A tryptophan marked one edge of the binding site on the bacterial ribonuclease VapC. From there the site ran across a largely nonpolar helical surface to a cluster of lysine and arginine side chains. The binder was a 64-residue minibinder with three helices and a tail. Every structure and binding effect described here was predicted by computation, and none was measured.

Target sequence: MKYLLDTNIVAYIIKKRPLEVLHKLQSLDWTEIAISSIVVAELWYGVEKSQLKEQNKTALEAFLRPFTVLDFDTQAAEAYASIRADLESKGKIIGANDLLISAHALSHGLILVTNNTKEFDRVGGLQIENWITNE

Starting binder: RILAFFFYDLSLLYARQGDAPYARAAYQLYRIFDRASRGADISEEEEAEMDRLYAELGLDDFGR

Predicted structure:
């Protein structure tokens, strides 16, 4: 297990017909990829708000089935507290869910996959990849 | 691989729900991505077909 996907990357994979990401996804196995329970919560929230709720529900169910979903545990919570305190001491602001996802990735030693590199670069020690290089 | 498996699984879920047109659309996408995962190039005709199938399945608006 090597990668943790953020919410926007999962949505991109599902809806953008990932021409730019296709080669990267073809090189990986789903056993290399984890999804945070925080990301799962955000994805289901998006389904609940969708005008195509039943279709999006079916798509998300199909997408998530082969992946490992990591529960946000006490080790992730401890990483969250440390990261939050550090960012606040430096006067840096990051979104609340992005902070939880960052802590989750760090607590497991995973590479966070995101297209929002500017925000996540603020988190010290976090390894980041952006799979959307041609957008 | 990941995308082929996603669409294969999607086709099975729609079939279980009795949504035969959606199951067929998902299965067609599975076949395109399965061939691509085996080294086939995705042609311009296949990209256009993918666009139609994505729209039919409502995937263009996922999360919106």
């Amino acid at each position: 297990m090597k990668y943790l996907l953020d919410t926007n990357i999962v949505a991109y994979i599902i809806k953008k017909r990932p021409l730019e990401v296709l080669h990267k996804l073809q090189s990986l196995d789903w056993t290399e990829i984890a999804i945070s329970s925080i990301v799962v919560a955000e994805l289901w929230y998006g389904v609940e708000k969708s005008q195509l709720k039943e279709q999006n529900k079916t798509a998300l169910e199909a997408f998530l089935r082969p992946f490992t979903v990591l529960d946000f545990d006490t080790q992730a919570a401890e990483a969250y507290a440390s990261i939050r305190a550090d960012l606040e001491s430096k006067g840096k602001i990051i979104g609340a869910n992005d902070l939880l996802i960052s802590a989750h990735a760090l607590s497991h030693g995973l590479i966070l996959v995101t297209n929002n590199t500017k925000e996540f670069d603020r988190v010290g020690g976090l390894q980041i990849e952006n799979w959307i290089t041609n957008e | 691989r990941i995308l082929a498996f996603f669409f294969y699984d999607l086709s099975l879920l729609y079939a279980r729900q009795g949504d035969a047109p959606y199951a067929r659309a998902a299965y067609q996408l599975y076949r395109i991505f399965d061939r691509a995962s085996r080294g086939a190039d995705i042609s311009e005709e296949e990209e256009a077909e993918m666009d139609r199938l994505y729209a039919e399945l409502g995937l263009d608006d996922f999360g919106r």

In the starting model, the binder's first helix stretched from target W30 to target T58, its third helix met target K15 and R17, and its tail set F62 among target A11, I14, V47 and L60. A script chose the binder mutations for each step and applied them to the incumbent, the best design so far.

Step 1 changed L to I at position 13, where the first-helix leucine lay against target T58, E61, A62 and R65. Predicted affinity was essentially unaltered, and the incumbent stayed. Isoleucine kept only T58 and A62, and binder Q17 lost its hydrogen bond to target T58, suggesting that the lost contacts contributed little.

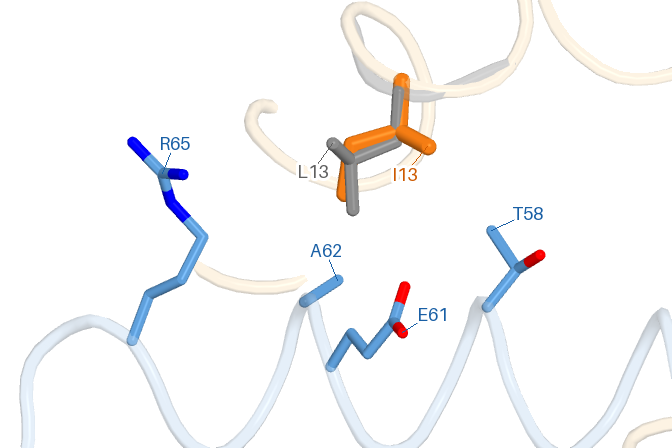
L to I at position 13 beside target T58, E61, A62 and R65, with the old side chain gray, the new one orange and target residues blue. Each close-up shows one of several predicted models, with close polar atoms joined by dashes; the text follows the consensus of the predictions, so the two can differ.

Step 2 changed Y to H at position 22, in the second helix, where tyrosine leaned on target Q55 and hydrogen-bonded to it. With this mutation, the binder was predicted to grip about the same, and the incumbent was kept. Histidine only grazed Q55, so that hydrogen bond appeared dispensable.

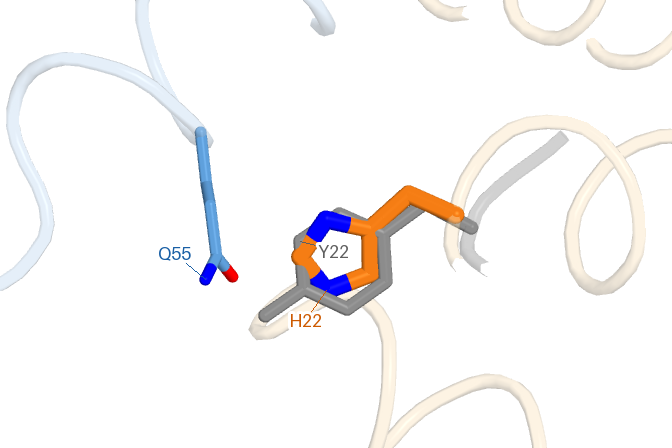
Y to H at position 22, with target Q55.

Step 3 combined G to S at position 58 with F to M at position 62. The glycine had skimmed target L52, Q55 and N56, while the phenylalanine nestled among target A11, I14, K15, V47, N56, A59 and L60. This variant's computed binding was weaker than the incumbent's, and it was dropped. It could not be placed reliably on the target. Flexible methionine may have filled the pocket less well than an aromatic ring, though the serine could also have mattered.

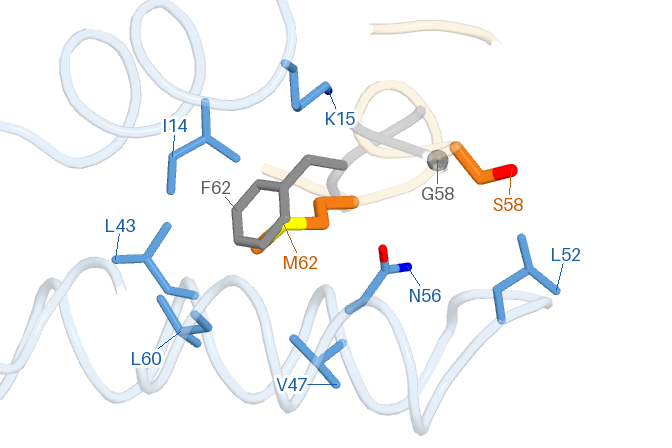
F to M at position 62 and G to S at position 58, with target I14, K15, L43, V47, L52, N56 and L60.

Step 4 changed R to Q at position 1, F to M at position 6 and L to F at position 10. On the target, the arginine had touched Q26, the phenylalanine I14, A59, A62 and F63, and the leucine T58 and A62. Checked in silico, the set looked like a downgrade and was discarded. No dependable binding arrangement emerged. Losing one well-seated ring or crowding in another could have disturbed the first helix's fit.

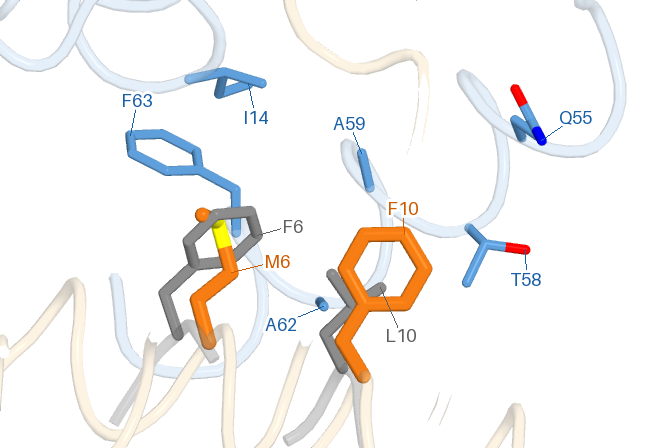
F to M at position 6 and L to F at position 10, with target I14, Q55, T58, A59, A62 and F63.

Step 5 changed F to M at position 7, a first-helix residue with no lasting target contact. Predicted affinity improved, and the variant became the incumbent. Methionine had no lasting contact either, but binder Y54 reached target K16, the backbones of binder E56 and L57 hydrogen-bonded to target Q55, and binder F33 left target L22. The effect was presumably indirect, perhaps through repacking of the binder's helices.

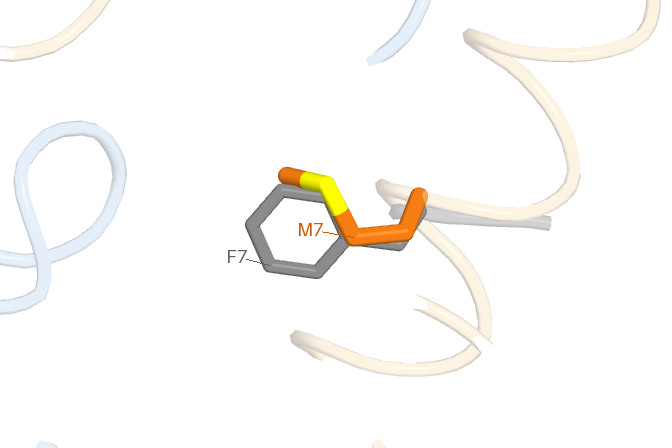
F to M at position 7, with no target residue near enough to draw.

Step 6 changed I to K at position 2, where isoleucine rested on target L25 and W30. With lysine, the binder gripped worse in the model, so isoleucine stayed. Lysine merely brushed W30, and the backbone bonds from binder E56 and L57 to target Q55 disappeared. A charged side chain probably made a poor cover for this greasy patch.

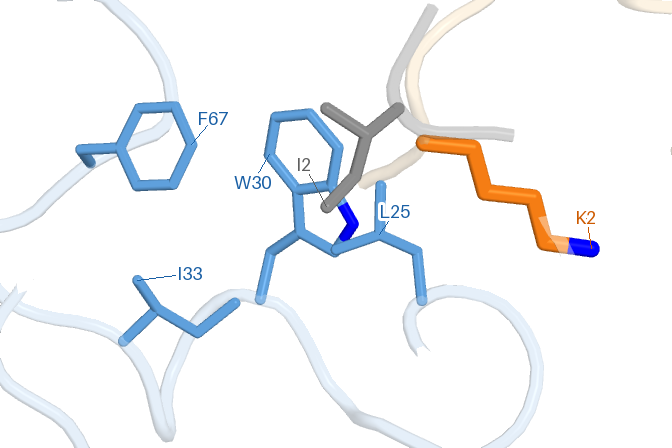
I to K at position 2, with target L25, W30, I33 and F67.

Step 7 changed F to M at position 5, Y to R at position 22 and G to L at position 63. The phenylalanine had lain on target W30 and P66, the tyrosine had bonded to target Q55, and the tail glycine had scarcely reached target N56. This variant's predicted binding was far stronger than the incumbent's, and all three mutations were carried forward.

Methionine kept the same partners, and arginine kept the hydrogen bond. Leucine settled against target G46 and V47, with its backbone bonded to target N56, while binder R64 gained backbone bonds to target L52 and N56. Binder F62 traded target V47 for A59, and binder E56 and L57 released target Q55. A better-anchored tail was the likeliest explanation, although this step did not isolate the leucine.

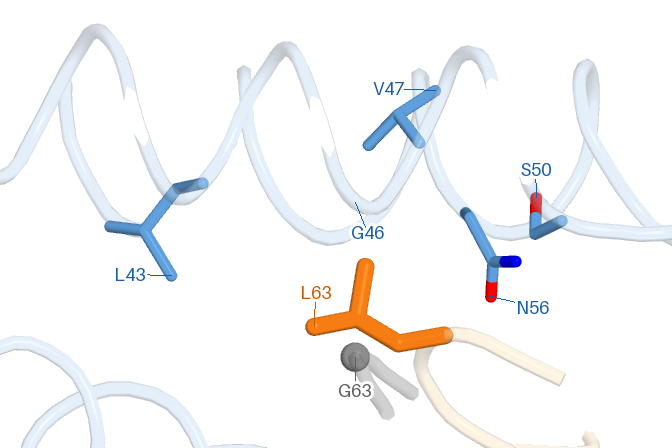
G to L at position 63, with target L43, G46, V47, S50 and N56.

Step 8 changed L to R at both positions 13 and 63. The first leucine had covered target T58, E61 and A62, and the second target G46, V47 and N56. In silico this looked like a large downgrade, and both leucines stayed. Binder R13 added a salt bridge to target E61, but binder R63 hardly engaged, and binder R64 lost its backbone bond to target Q51. Putting a charge in the tail's nonpolar seat probably outweighed any benefit from the bridge.

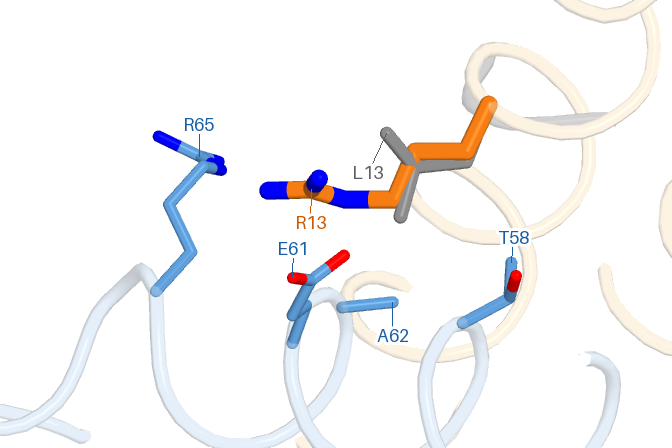
L to R at position 13, with target T58, E61, A62 and R65.

Step 9 changed M to F at position 5 and Y to H at position 14. Methionine had touched target W30 and P66, and tyrosine target T58. Computed affinity was about unchanged, leaving the incumbent in place. Phenylalanine kept W30 and histidine barely reached T58, while binder I2 picked up target F67 and binder D60 paired with target R17. Unless opposing effects cancelled, position 5 accepted either hydrophobic residue.

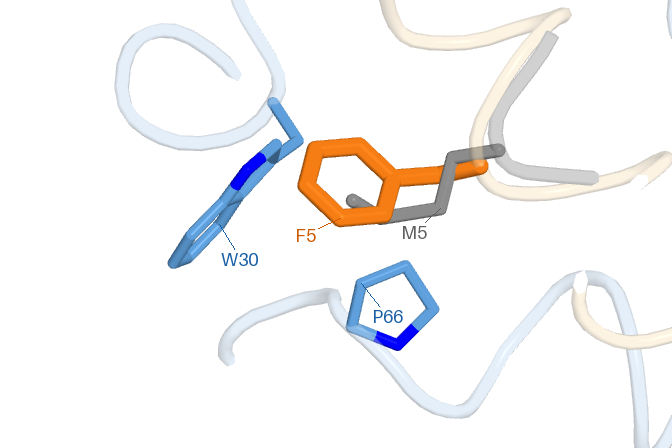
M to F at position 5, with target W30 and P66.

Step 10 changed L to R at both positions 57 and 63. The former leucine, in the third helix, had grazed target Q55, and the latter had sat on target G46 and V47. With these mutations, the binder was predicted to grip far worse, and neither was kept. No trustworthy pose was available to explain this, but the shared arginine at position 63 suggested the same problem as in step 8.

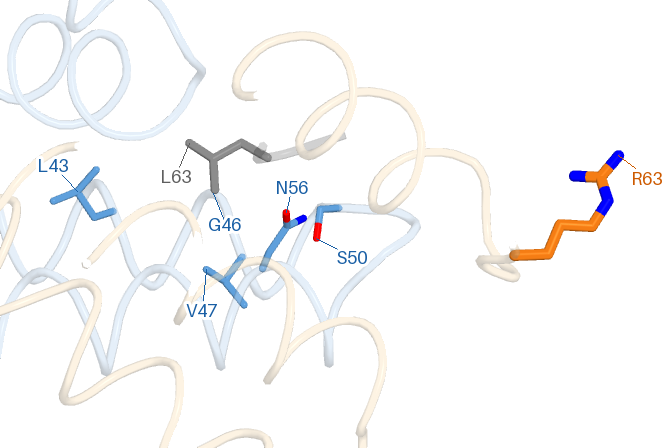
L to R at position 63, overlaid on the earlier design's pose, with target L43, G46, V47, S50 and N56.

Step 11 changed R to T at position 22, where arginine hydrogen-bonded to target Q55. The variant's modelled binding was on par with that of the incumbent, which stayed. Threonine made no persistent target contact, again implying that this position mattered little. Together with step 9, this pointed toward binder L63 as the main source of the gain in step 7.

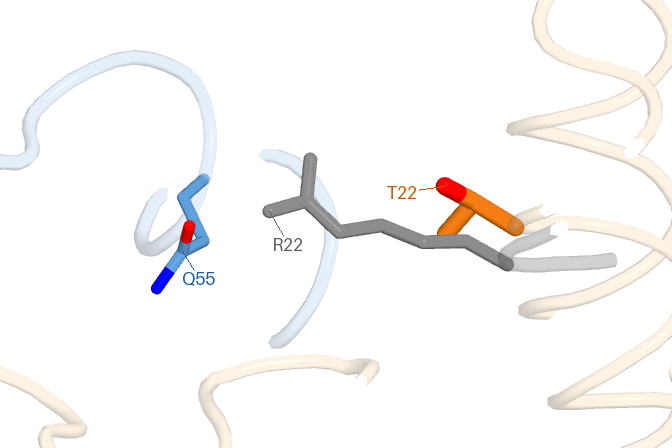
R to T at position 22, with target Q55.

Step 12 changed L to R at position 13, R to L at position 22 and L to G at position 63. Their target partners had been, respectively, T58, E61 and A62; Q55; and G46, V47 and N56. The computational check indicated a downgrade, and the set was dropped. Binder R13 bridged to target E61 but sat near the like-charged target R65, and binder L22 leaned on target Q55. Glycine kept only the backbone bond to target N56, and binder R64 lost its bonds to target L52 and N56. A looser tail plausibly contributed, although glycine seemed less costly there than arginine.

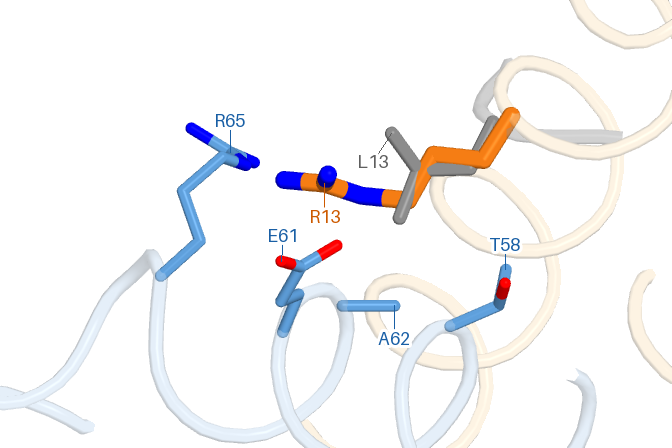
L to R at position 13, beside target T58, E61, A62 and R65.

Step 13 changed L to M at position 59 and D to R at position 60. Both tail residues had lightly touched target K15, and the leucine also target I14 and A59. Predicted affinity was compromised, so the incumbent remained. Methionine stayed marginal, arginine pressed against target R17, and binder Y54 lost target K15 and K16. Repulsion from this basic stretch was a reasonable explanation, though the mutations were not separated.

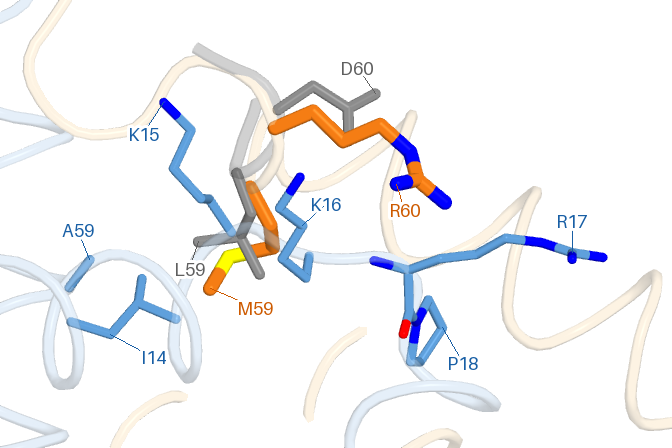
D to R at position 60 and L to M at position 59, with target I14, K15, K16, R17, P18 and A59.

Step 14 changed L to F at position 59 and L to R at position 63. The first leucine had skimmed target I14, K15 and A59, and the second had rested on target G46 and V47. With this pair, the binder was expected to grip far worse, and the variant was set aside. Its placement was too uncertain to read contacts from. Arginine at position 63 had now accompanied a large loss alongside three different mutations, making it the probable cause.

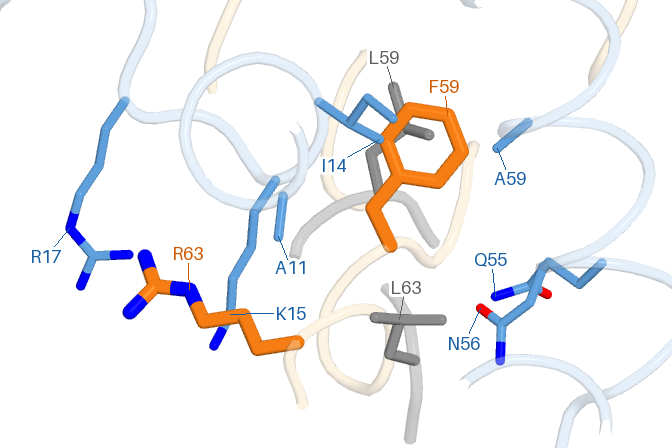
L to R at position 63 and L to F at position 59, overlaid on the earlier design's pose, with target A11, I14, K15, R17, Q55, N56 and A59.

Step 15 changed D to N at position 9 and F to Y at position 33. Aspartate had touched target A62 and formed a salt bridge with target R65, while the second-helix phenylalanine had no stable target contact. This variant's predicted binding was stronger than the incumbent's, and both mutations were adopted. Asparagine lay against A62 and R65 and hydrogen-bonded to the A62 backbone. Tyrosine brushed target K16, L22 and Q26, and binder E47 gained a salt bridge to target K16. Unlike aspartate, asparagine can donate a hydrogen bond to a backbone carbonyl, which may have helped, but the credit could not be divided.

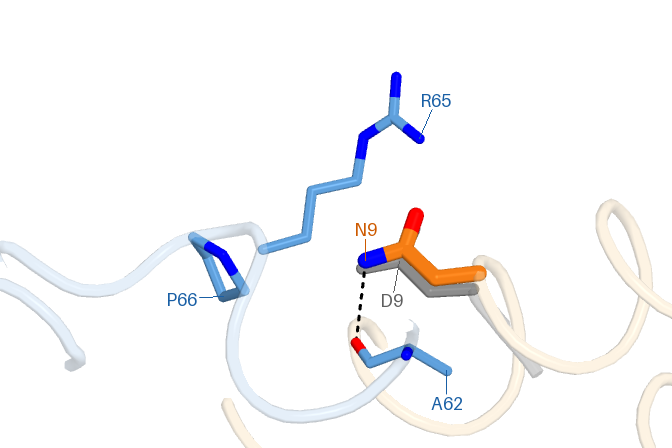
D to N at position 9, with target A62, R65 and P66.

Step 16 changed N to W at position 9, Y to D at position 54 and L to Y at position 57. Asparagine had engaged target A62 and R65, tyrosine had lain along target K15 and K16, and leucine had grazed target Q55. Checked in silico, this looked like a severe downgrade and was not kept. Tryptophan retained the packing without the hydrogen bond, and the new tyrosine found no steady partner. Aspartate paired with target K16, but binder E47 and D51 lost their bridges to it. The added acid may simply have displaced existing partners while sacrificing aromatic packing.

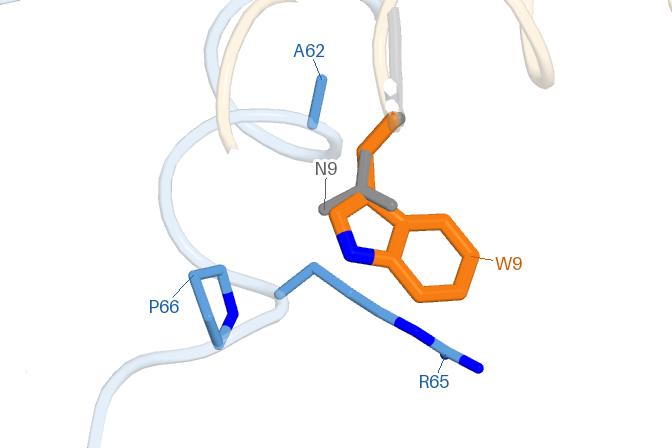
N to W at position 9, with target A62, R65 and P66.

Step 17 changed R to Y at positions 1 and 22, and Y to W at position 54. Binder R1 had formed a salt bridge with target D29, binder R22 by then only grazed target Q55, and binder Y54 had covered target K15 and K16. Predicted affinity was heavily compromised, and the incumbent stood. Binder Y1 barely met target W30, although binder Y22 bonded to Q55. The new tryptophan lay on target I14, binder F62 lost target K15, and binder E47 lost its bridge to target K16. Lost charge pairs and an oversized ring were both plausible causes.

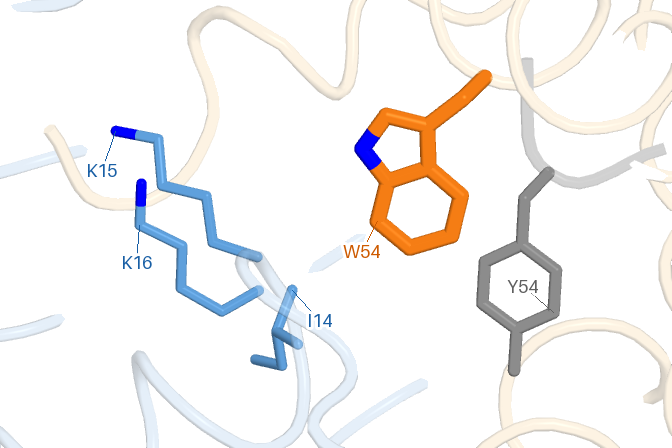
Y to W at position 54, with target I14, K15 and K16.

The best design overall was the incumbent from step 15, which had a confidently modelled interface and was predicted to bind far better than the start. It carried F to M at positions 5 and 7, D to N at position 9, Y to R at position 22, F to Y at position 33 and G to L at position 63.

Final binder: RILAMFMYNLSLLYARQGDAPRARAAYQLYRIYDRASRGADISEEEEAEMDRLYAELGLDDFLR

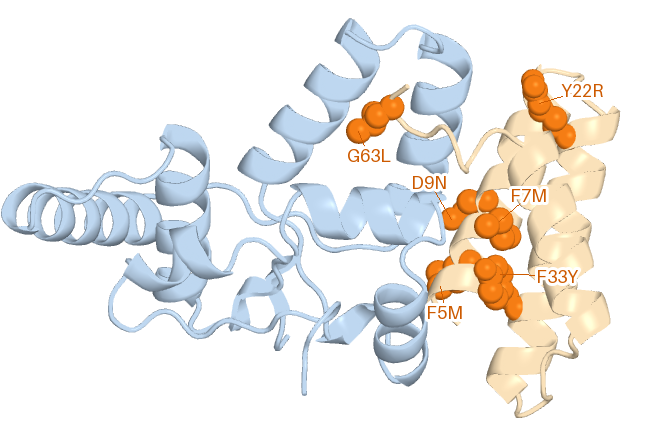
The whole final complex, with the target pale blue, the binder pale orange and side chains that differ from the start as orange spheres.

The predictions favored a binder with hydrophobic anchors at both ends. In the tail, that meant phenylalanine at position 62 among target A11, I14 and L60, leucine at position 63 against target G46 and V47, and backbone hydrogen bonds to target Q51, L52 and N56. In the first helix, it meant isoleucine at position 2 beside target L25 and W30 and, on less direct evidence, binder F6 and L10 around target A62. Methionine was preferred to phenylalanine at position 7, off the interface. Combined mutations also supported a neutral hydrogen-bond donor at position 9 and tyrosine at position 54, with nearby binder acids facing target K16 and R17.

Positions 5 and 22 appeared tolerant, and position 13 accepted isoleucine. The predictions disfavored positive charge at the nonpolar anchor positions 2 and 63, and probably at position 60, beside the target's basic stretch. They gave no support to trading established packing for a new salt bridge.